# Designing a minibinder against HpaR

The target is the homoprotocatechuate degradation operon regulator HpaR, from Alphaproteobacteria.

Target sequence: MSQTDRSHQPDRPAQPPIRRTSRSLPISLLRARETVMGPIREMLAESGINEQKWRVLRVLDEEGPMEQTALARRACLLLSSLTRILKTMEGEGLLLRTPDRADRRKSIVSVTEKGRNLIHTHLPQAEQIFQRLQARYGVEKMERLLDLLEELHGFDP

Starting binder: HMSEEEREEEISRRALRIIERLARIYEEIQRSGGRDAELLARAERALQDLEDALAEFGNVELHREFIRVLEEAERRGIRIPWEYMFQVAMQL

Predicted structure:
Amino acid sequence: MSQTDRSHQPDRPAQPPIRRTSRSLPISLLRARETVMGPIREMLAESGINEQKWRVLRVLDEEGPMEQTALARRACLLLSSLTRILKTMEGEGLLLRTPDRADRRKSIVSVTEKGRNLIHTHLPQAEQIFQRLQARYGVEKMERLLDLLEELHGFDP
Amino acid sequence: HMSEEEREEEISRRALRIIERLARIYEEIQRSGGRDAELLARAERALQDLEDALAEFGNVELHREFIRVLEEAERRGIRIPWEYMFQVAMQL
Repeated sequence: MSQTDRSHQPDRPAQPPIRRTSRSLPISLLRARETVMGPIREMLAESGINEQKWRVLRVLDEEGPMEQTALARRACLLLSSLTRILKTMEGEGLLLRTPDRADRRKSIVSVTEKGRNLIHTHLPQAEQIFQRLQARYGVEKMERLLDLLEELHGFDP
Repeated sequence: HMSEEEREEEISRRALRIIERLARIYEEIQRSGGRDAELLARAERALQDLEDALAEFGNVELHREFIRVLEEAERRGIRIPWEYMFQVAMQL
């Protein structure tokens, strides 16, 4: 009667409770993110742009030039990942890196005319995708969802 | 074709094994108070491995497939380290 016979995982429940799986908050957030972002990723892929490059361009367009570490934080990317992405995007002519005049160890990232044109070409399509989502989901439901997400974001667990 | 389905299943199994490994590493990190540099380095390598495996799905598909792998991990009772999973999602 040893633990040896029970060292193997017991069989998984034949049927995990649907409520627990369908009501997982982390998974539900990822599913919702995919619903919102999936069509945008498909639209961007037609132009050879992935979501990471799009996020970098959007942050720079909205907030202006900034130091590379700050850009990583605002684009929600690890600094090492951003460094790799910036090298690629600079080679594509979408942005420039220049030394900060005050601290030459820092790099200031700014968008080029080509990069701004790329953003402005795709922004109307992205807005249409969001507007269609909102219309089909329902404006009132969307506002209520946003209120709840804002409450959750402000919650101190 | 069957070979494409087999390829996707292989990627999914590999991703699931990496998530299981991350779950174990995360628990060890928690027990050590987050101060063990070797455990942190192991986690970083496993996180990179997960990103690399998921990238094999393709730029658009990887997001859906990652969610499916996470659903399977939950069905198996894996204690998913959600801090790490959201970090991975943001890098994809």

Every structure and every shift in binding described here comes from computation, and none has been checked by experiment.

## Variant 1: p.Arg76Lys

Problem: The starting binder is the first template, the design to beat. Its Arg76, in helix 3, has no lasting contact with the target. What does lysine do there?

Solution: Predicted affinity is essentially unchanged, and the template stays. Lysine also makes no lasting contact, so the target probably sees little difference.

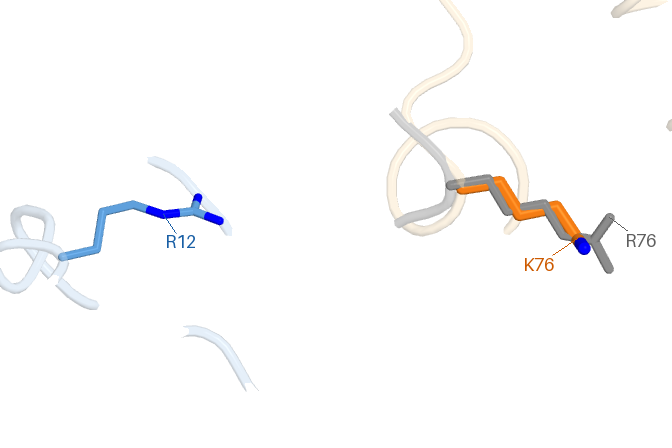
Binder mutation p.Arg76Lys is shown with the old side chain in gray, the new one in orange and target Arg12 in blue. In every panel, a dashed line is a polar contact in that particular model; only those that persist from model to model count as bonds in the text.

## Variant 2: p.Glu51Ile

Problem: Binder Glu51, in helix 2, has no regular partner on the target. What happens with a hydrophobic isoleucine?

Solution: Computed binding goes up, and this becomes the template. Ile51 grazes target Leu78, a neighbor that may prefer hydrocarbon to a carboxylate. Binder His63, Glu71 and Met90 gain packing while His63 and Leu92 lose hydrogen bonds, so the benefit could be partly indirect.

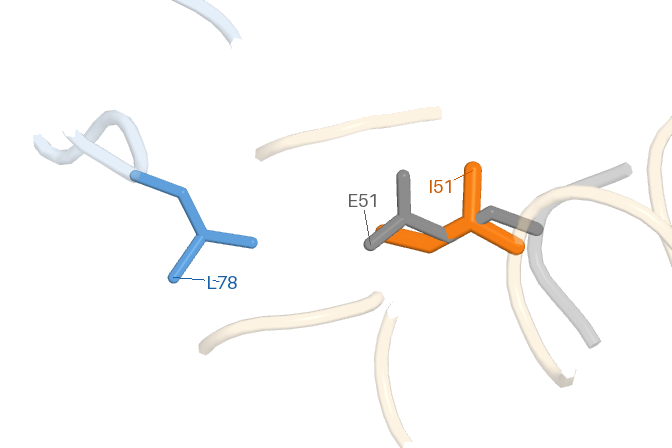
Binder mutation p.Glu51Ile appears with target Leu78.

## Variant 3: p.Arg42Gln, p.Ile51Glu, p.Asn59Ser

Problem: Binder Ile51 brushes target Leu78, while the binder's Arg42 (helix 2) and Asn59 (a loop) lack stable contacts. How does changing all three turn out?

Solution: The variant comes out behind in the prediction and is dropped. Glu51 skims target Ser81 and Arg84, Ser59 makes only faint contacts, and Gln42 holds none. Undoing the isoleucine is a plausible cause, though the other mutations may contribute.

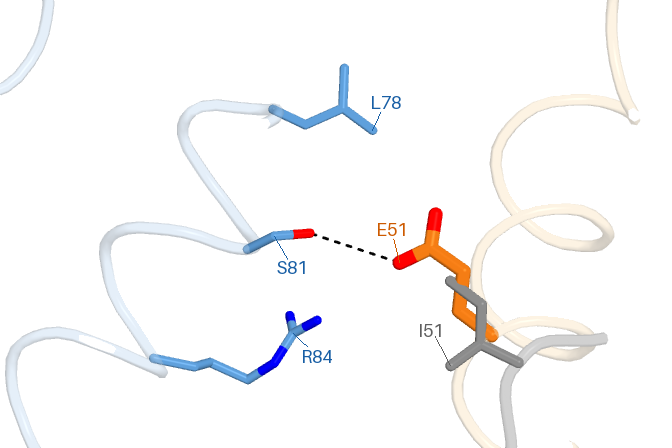
Binder mutation p.Ile51Glu appears with target Leu78, Ser81 and Arg84.

## Variant 4: p.Ala89Tyr

Problem: Binder Ala89, in helix 4, just reaches target Leu30 and Arg33. What does a much larger tyrosine do?

Solution: The prediction is about level, so alanine stays. Tyr89 lies against target Leu30, Arg33 and Glu34 and hydrogen-bonds to Glu34 and Arg41. Binder Phe86, however, loses target Leu29, which may offset these gains.

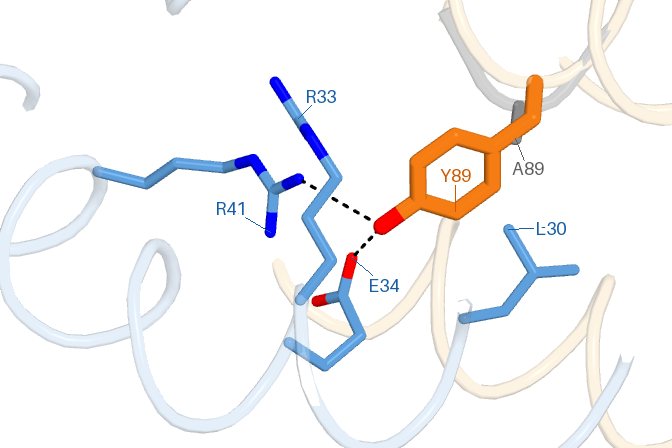
Binder mutation p.Ala89Tyr appears with target Leu30, Arg33, Glu34 and Arg41.

## Variant 5: p.Met90Ser

Problem: Binder Met90, in helix 4, rests against target Arg55 and Cys76, and its backbone hydrogen-bonds to Arg55. How does serine compare?

Solution: Predicted affinity is far lower, and methionine is kept. Ser90 preserves the backbone bond but loses the packing, suggesting that the long nonpolar side chain matters here.

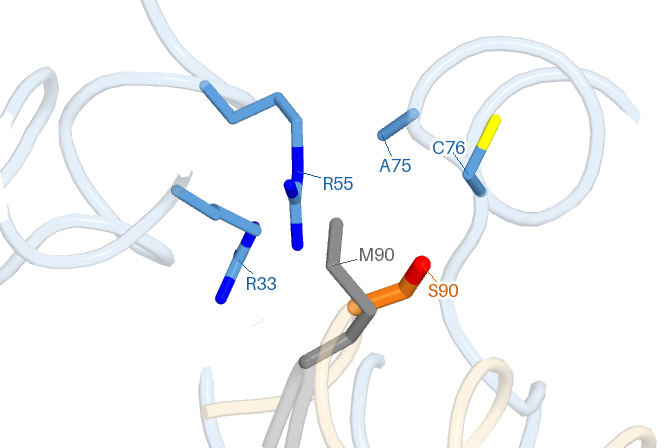
Binder mutation p.Met90Ser appears with target Arg33, Arg55, Ala75 and Cys76.

## Variant 6: p.Trp82Glu

Problem: Binder Trp82, in helix 4, covers target Pro26 and Ile27. What follows when glutamate replaces it?

Solution: Computed binding goes down sharply, and the template stands. The model cannot place this binder reliably, so its contacts are unknown. A charged side chain is probably a poor match for that hydrophobic patch.

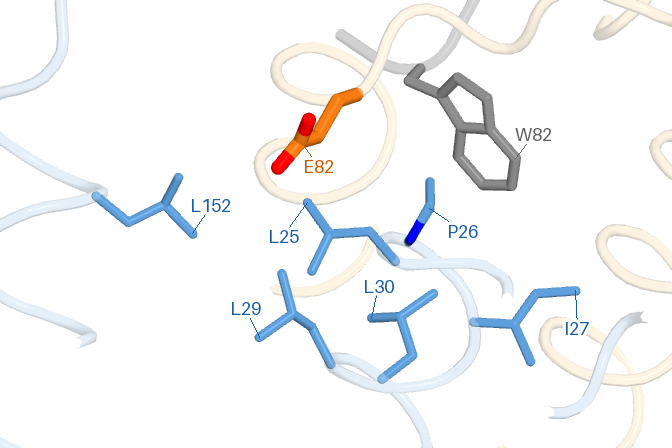
Binder mutation p.Trp82Glu appears with target residues including Pro26, Ile27, Leu29 and Leu30.

## Variant 7: p.Ile51Tyr, p.Glu71His, p.Trp82Tyr

Problem: Binder Glu71, in helix 3, touches target Thr21 and Ile27 and forms a salt bridge with Arg31. Binder Ile51 grazes target Leu78, and binder Trp82 covers target Pro26 and Ile27. How do these three aromatic replacements fare?

Solution: They come out far behind in the prediction and are discarded. His71 hydrogen-bonds to target Thr21 and Arg31 but lacks the salt bridge. Tyr82 keeps tryptophan's partners with a smaller ring, and Tyr51 holds no contact. Binder Gln87 and Gln91 also lose interactions with target Leu78. Lost charge pairing and thinner hydrophobic cover may both contribute.

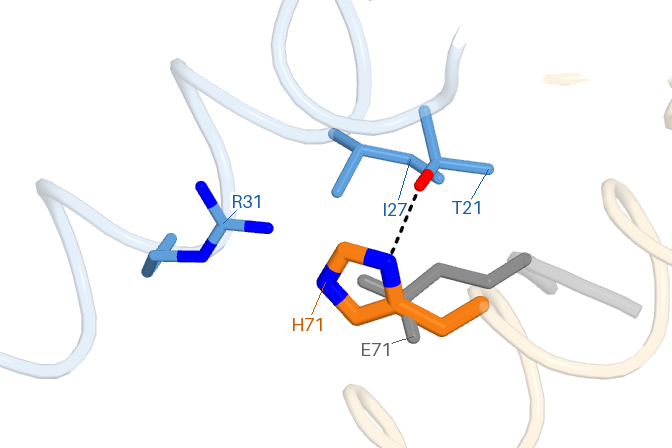
Binder mutation p.Glu71His appears with target Thr21, Ile27 and Arg31.

## Variant 8: p.His63Trp, p.Leu70Trp, p.Ala89Gln

Problem: In binder helix 3, His63 leans on target Glu34 and Arg41, and Leu70 brushes target Ile27 and Leu30. Binder Ala89 skims target Leu30 and Arg33. What does enlarging all three do?

Solution: Predicted affinity is much lower, so none is kept. No trustworthy binding arrangement emerges. Crowding is possible, but there are no contacts to show which mutation is responsible.

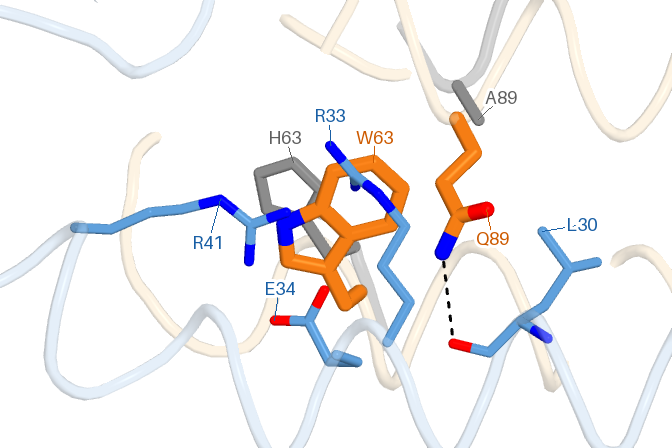
Binder mutations p.His63Trp and p.Ala89Gln appear with target Leu30, Arg33, Glu34 and Arg41.

## Variant 9: p.Gln48Met, p.Ala55Gln, p.Gln91Asn

Problem: In binder helix 2, Gln48 grazes target Ser80 and Ala55 has no regular partner. Binder Gln91, in helix 4, sits against target Leu77 and Leu78 and hydrogen-bonds to the backbone of Cys76 and Leu78. What is the combined effect?

Solution: This variant comes out ahead in the prediction, and all three mutations join the template. Met48 lies across target Leu78, Ser80, Ser81 and Arg84. The shorter Asn91 trades the bond to target Cys76 for one to Ser81, while Gln55 stays unengaged. Binder Glu44 now hydrogen-bonds to target Ser80, and binder Asp52 forms a salt bridge with target Arg84. Closer seating of helix 2 is a likely explanation, though no single mutation can be credited.

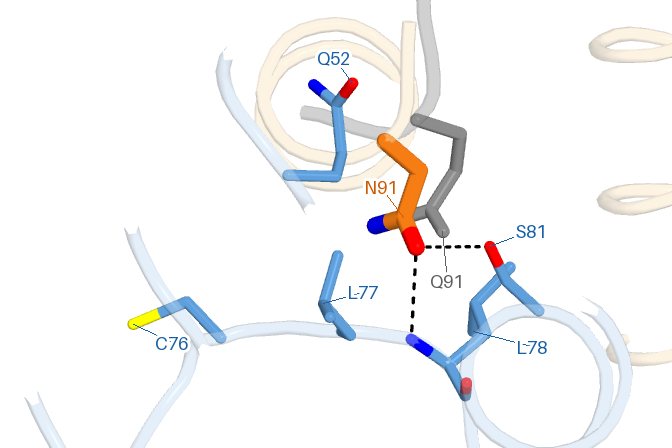
Binder mutation p.Gln91Asn appears with target Gln52, Cys76, Leu77, Leu78 and Ser81.

## Variant 10: p.Asp52Tyr, p.Ile67Val, p.Phe86Trp

Problem: Binder Asp52 (helix 2) pairs with target Arg84. Binder Ile67 (helix 3) meets target Leu30 and Arg31, and binder Phe86 (helix 4) meets target Pro26, Leu29 and Leu30. Where do these mutations lead?

Solution: Computed binding goes down steeply, leaving the template in place. Tyr52 touches target Arg84 without a salt bridge, Val67 loses target Arg31, and Trp86 loses target Pro26. The cost may be shared between charge pairing and shape fit.

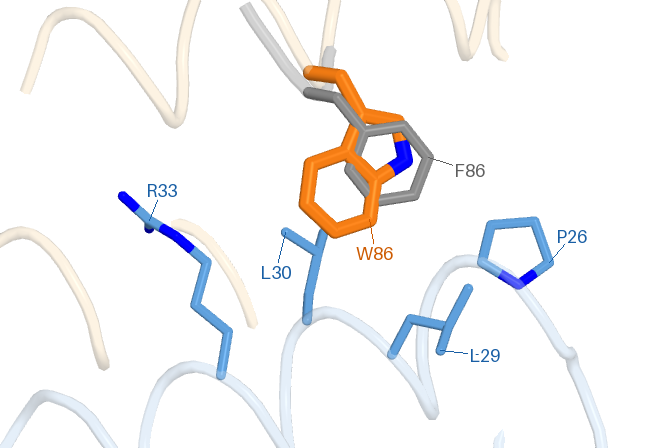
Binder mutation p.Phe86Trp appears with target Pro26, Leu29, Leu30 and Arg33.

## Variant 11: p.Gln30Met

Problem: Binder Gln30, in helix 1, makes no sustained target contact. What does methionine bring?

Solution: Computed binding holds about steady, and glutamine stays. Met30 is also away from the target, which probably explains the tie.

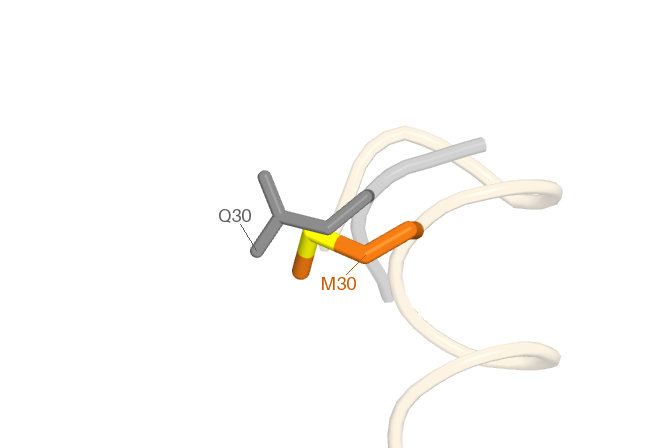
Binder mutation p.Gln30Met has no target residue near enough to draw.

## Variant 12: p.Met48Phe, p.Ile67Val, p.Trp82Leu

Problem: Binder Met48 spans target Leu78, Ser80, Ser81 and Arg84. Binder Ile67 meets target Leu30 and Arg31, and binder Trp82 covers target Pro26 and Ile27. How do different hydrophobic shapes perform?

Solution: With far lower predicted affinity, they are set aside. Phe48 retains only target Leu78 and Ser80, Val67 only target Leu30, and Leu82 exchanges target Ile27 for Leu29. Binder Glu44 loses its bonds to target Ser80. Shape and reach seem to matter beyond hydrophobicity, although the individual effects cannot be separated.

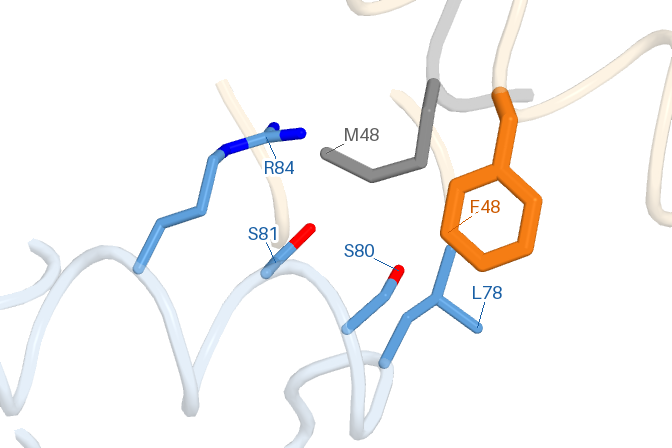
Binder mutation p.Met48Phe appears with target Leu78, Ser80, Ser81 and Arg84.

## Variant 13: p.Gln87Phe

Problem: Binder Gln87, in helix 4, rests against target Leu78. What does an aromatic ring do here?

Solution: Predicted affinity is lower, so glutamine remains. Phe87 reaches target Cys76, Leu77 and Leu78, but binder Asn91 loses packing with target Leu78, and binder Glu44 and Met48 also give up contacts. The ring may gain its surface at its neighbors' expense.

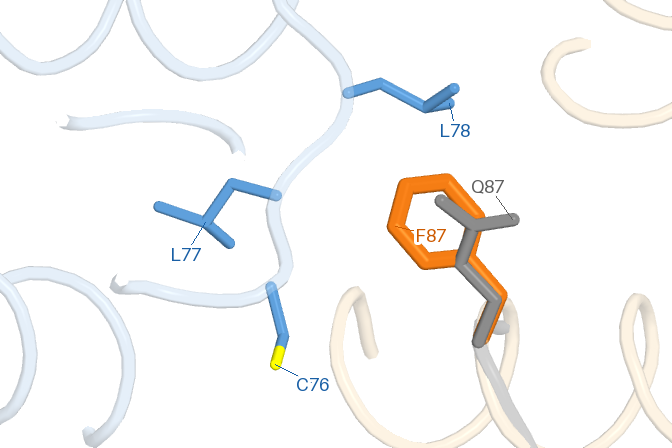
Binder mutation p.Gln87Phe appears with target Cys76, Leu77 and Leu78.

## Variant 14: p.Glu74Gln

Problem: Binder Glu74, in helix 3, touches target Thr21 and Ile27 and hydrogen-bonds to Ser24. What happens with its neutral counterpart?

Solution: The variant falls far behind in the prediction and is not kept. Gln74 retains the hydrogen bond but loses the packing, and binder Met48 loses target Ser81 and Arg84. Negative charge may suit this arginine-rich target, but the contacts do not fully explain so large a drop.

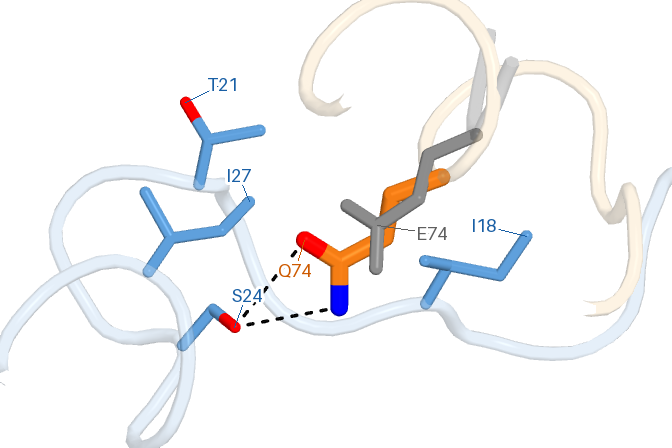
Binder mutation p.Glu74Gln appears with target Ile18, Thr21, Ser24 and Ile27.

## Variant 15: p.Asp52Leu, p.Phe86Trp, p.Leu92Phe

Problem: Binder Asp52 pairs with target Arg84, binder Phe86 meets target Pro26, Leu29 and Leu30, and the binder's terminal Leu92 grazes target Gln52. How does this combination fare?

Solution: Computed binding goes down by a wide margin, and the template holds. Leu52 only brushes target Arg84, Trp86 exchanges target Pro26 for Arg33, and the Phe92 backbone hydrogen-bonds to target Gln52. Binder Glu44 loses its bonds to target Ser80. As in variant 10, the missing salt bridge and Pro26 contact are suspects, but neither is tested alone.

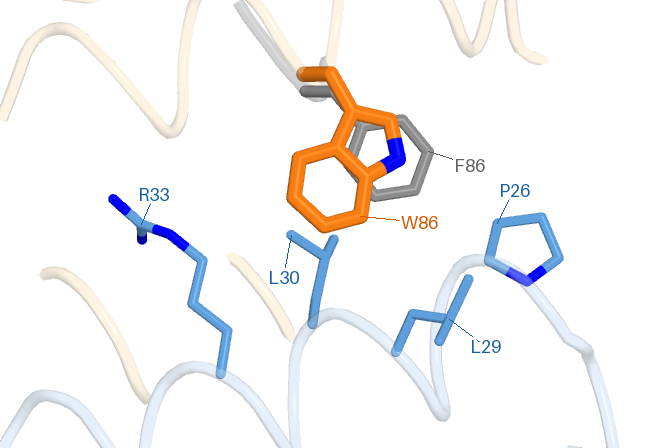
Binder mutation p.Phe86Trp appears with target Pro26, Leu29, Leu30 and Arg33.

## The resulting design: p.Gln48Met, p.Glu51Ile, p.Ala55Gln, p.Gln91Asn

The best design is variant 9, which inherits p.Glu51Ile from variant 2. Its predicted affinity is far higher than the starting binder's, and its interface is modelled with confidence.

Final binder: HMSEEEREEEISRRALRIIERLARIYEEIQRSGGRDAELLARAERALMDLIDALQEFGNVELHREFIRVLEEAERRGIRIPWEYMFQVAMNL

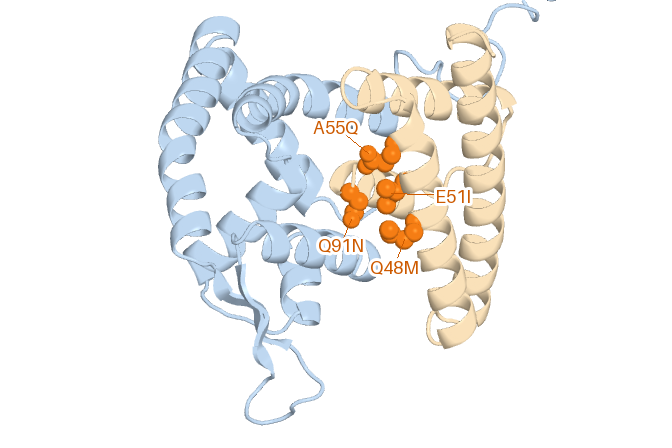
The whole complex shows the target in pale blue, the binder in pale orange and the mutated side chains as orange spheres.

## What HpaR wants from a binder

Around target Pro26, Ile27, Leu29 and Leu30, the predictions favor well-fitted hydrophobic side chains: binder Trp82, Phe86 and Ile67. They favor acids at the rim, with binder Glu71 facing target Arg31 and binder Glu74 facing target Ser24. Binder His63 adds contact with target Glu34 and Arg41.

Along target Cys76 to Arg84, they favor flexible methionines at binder positions 48 and 90, isoleucine at 51, and polar partners in binder Glu44, Asp52 and Asn91. Single mutations support Ile51, Glu74, Trp82, Gln87 and Met90, whereas the other preferences rest on grouped mutations or modelled contacts.

The predictions argue against putting an acid at binder position 82, shrinking 90 to serine, neutralizing 74 or placing phenylalanine at 87. They give no reward for added bulk at 87 or 89, where new contacts come with the loss of existing ones.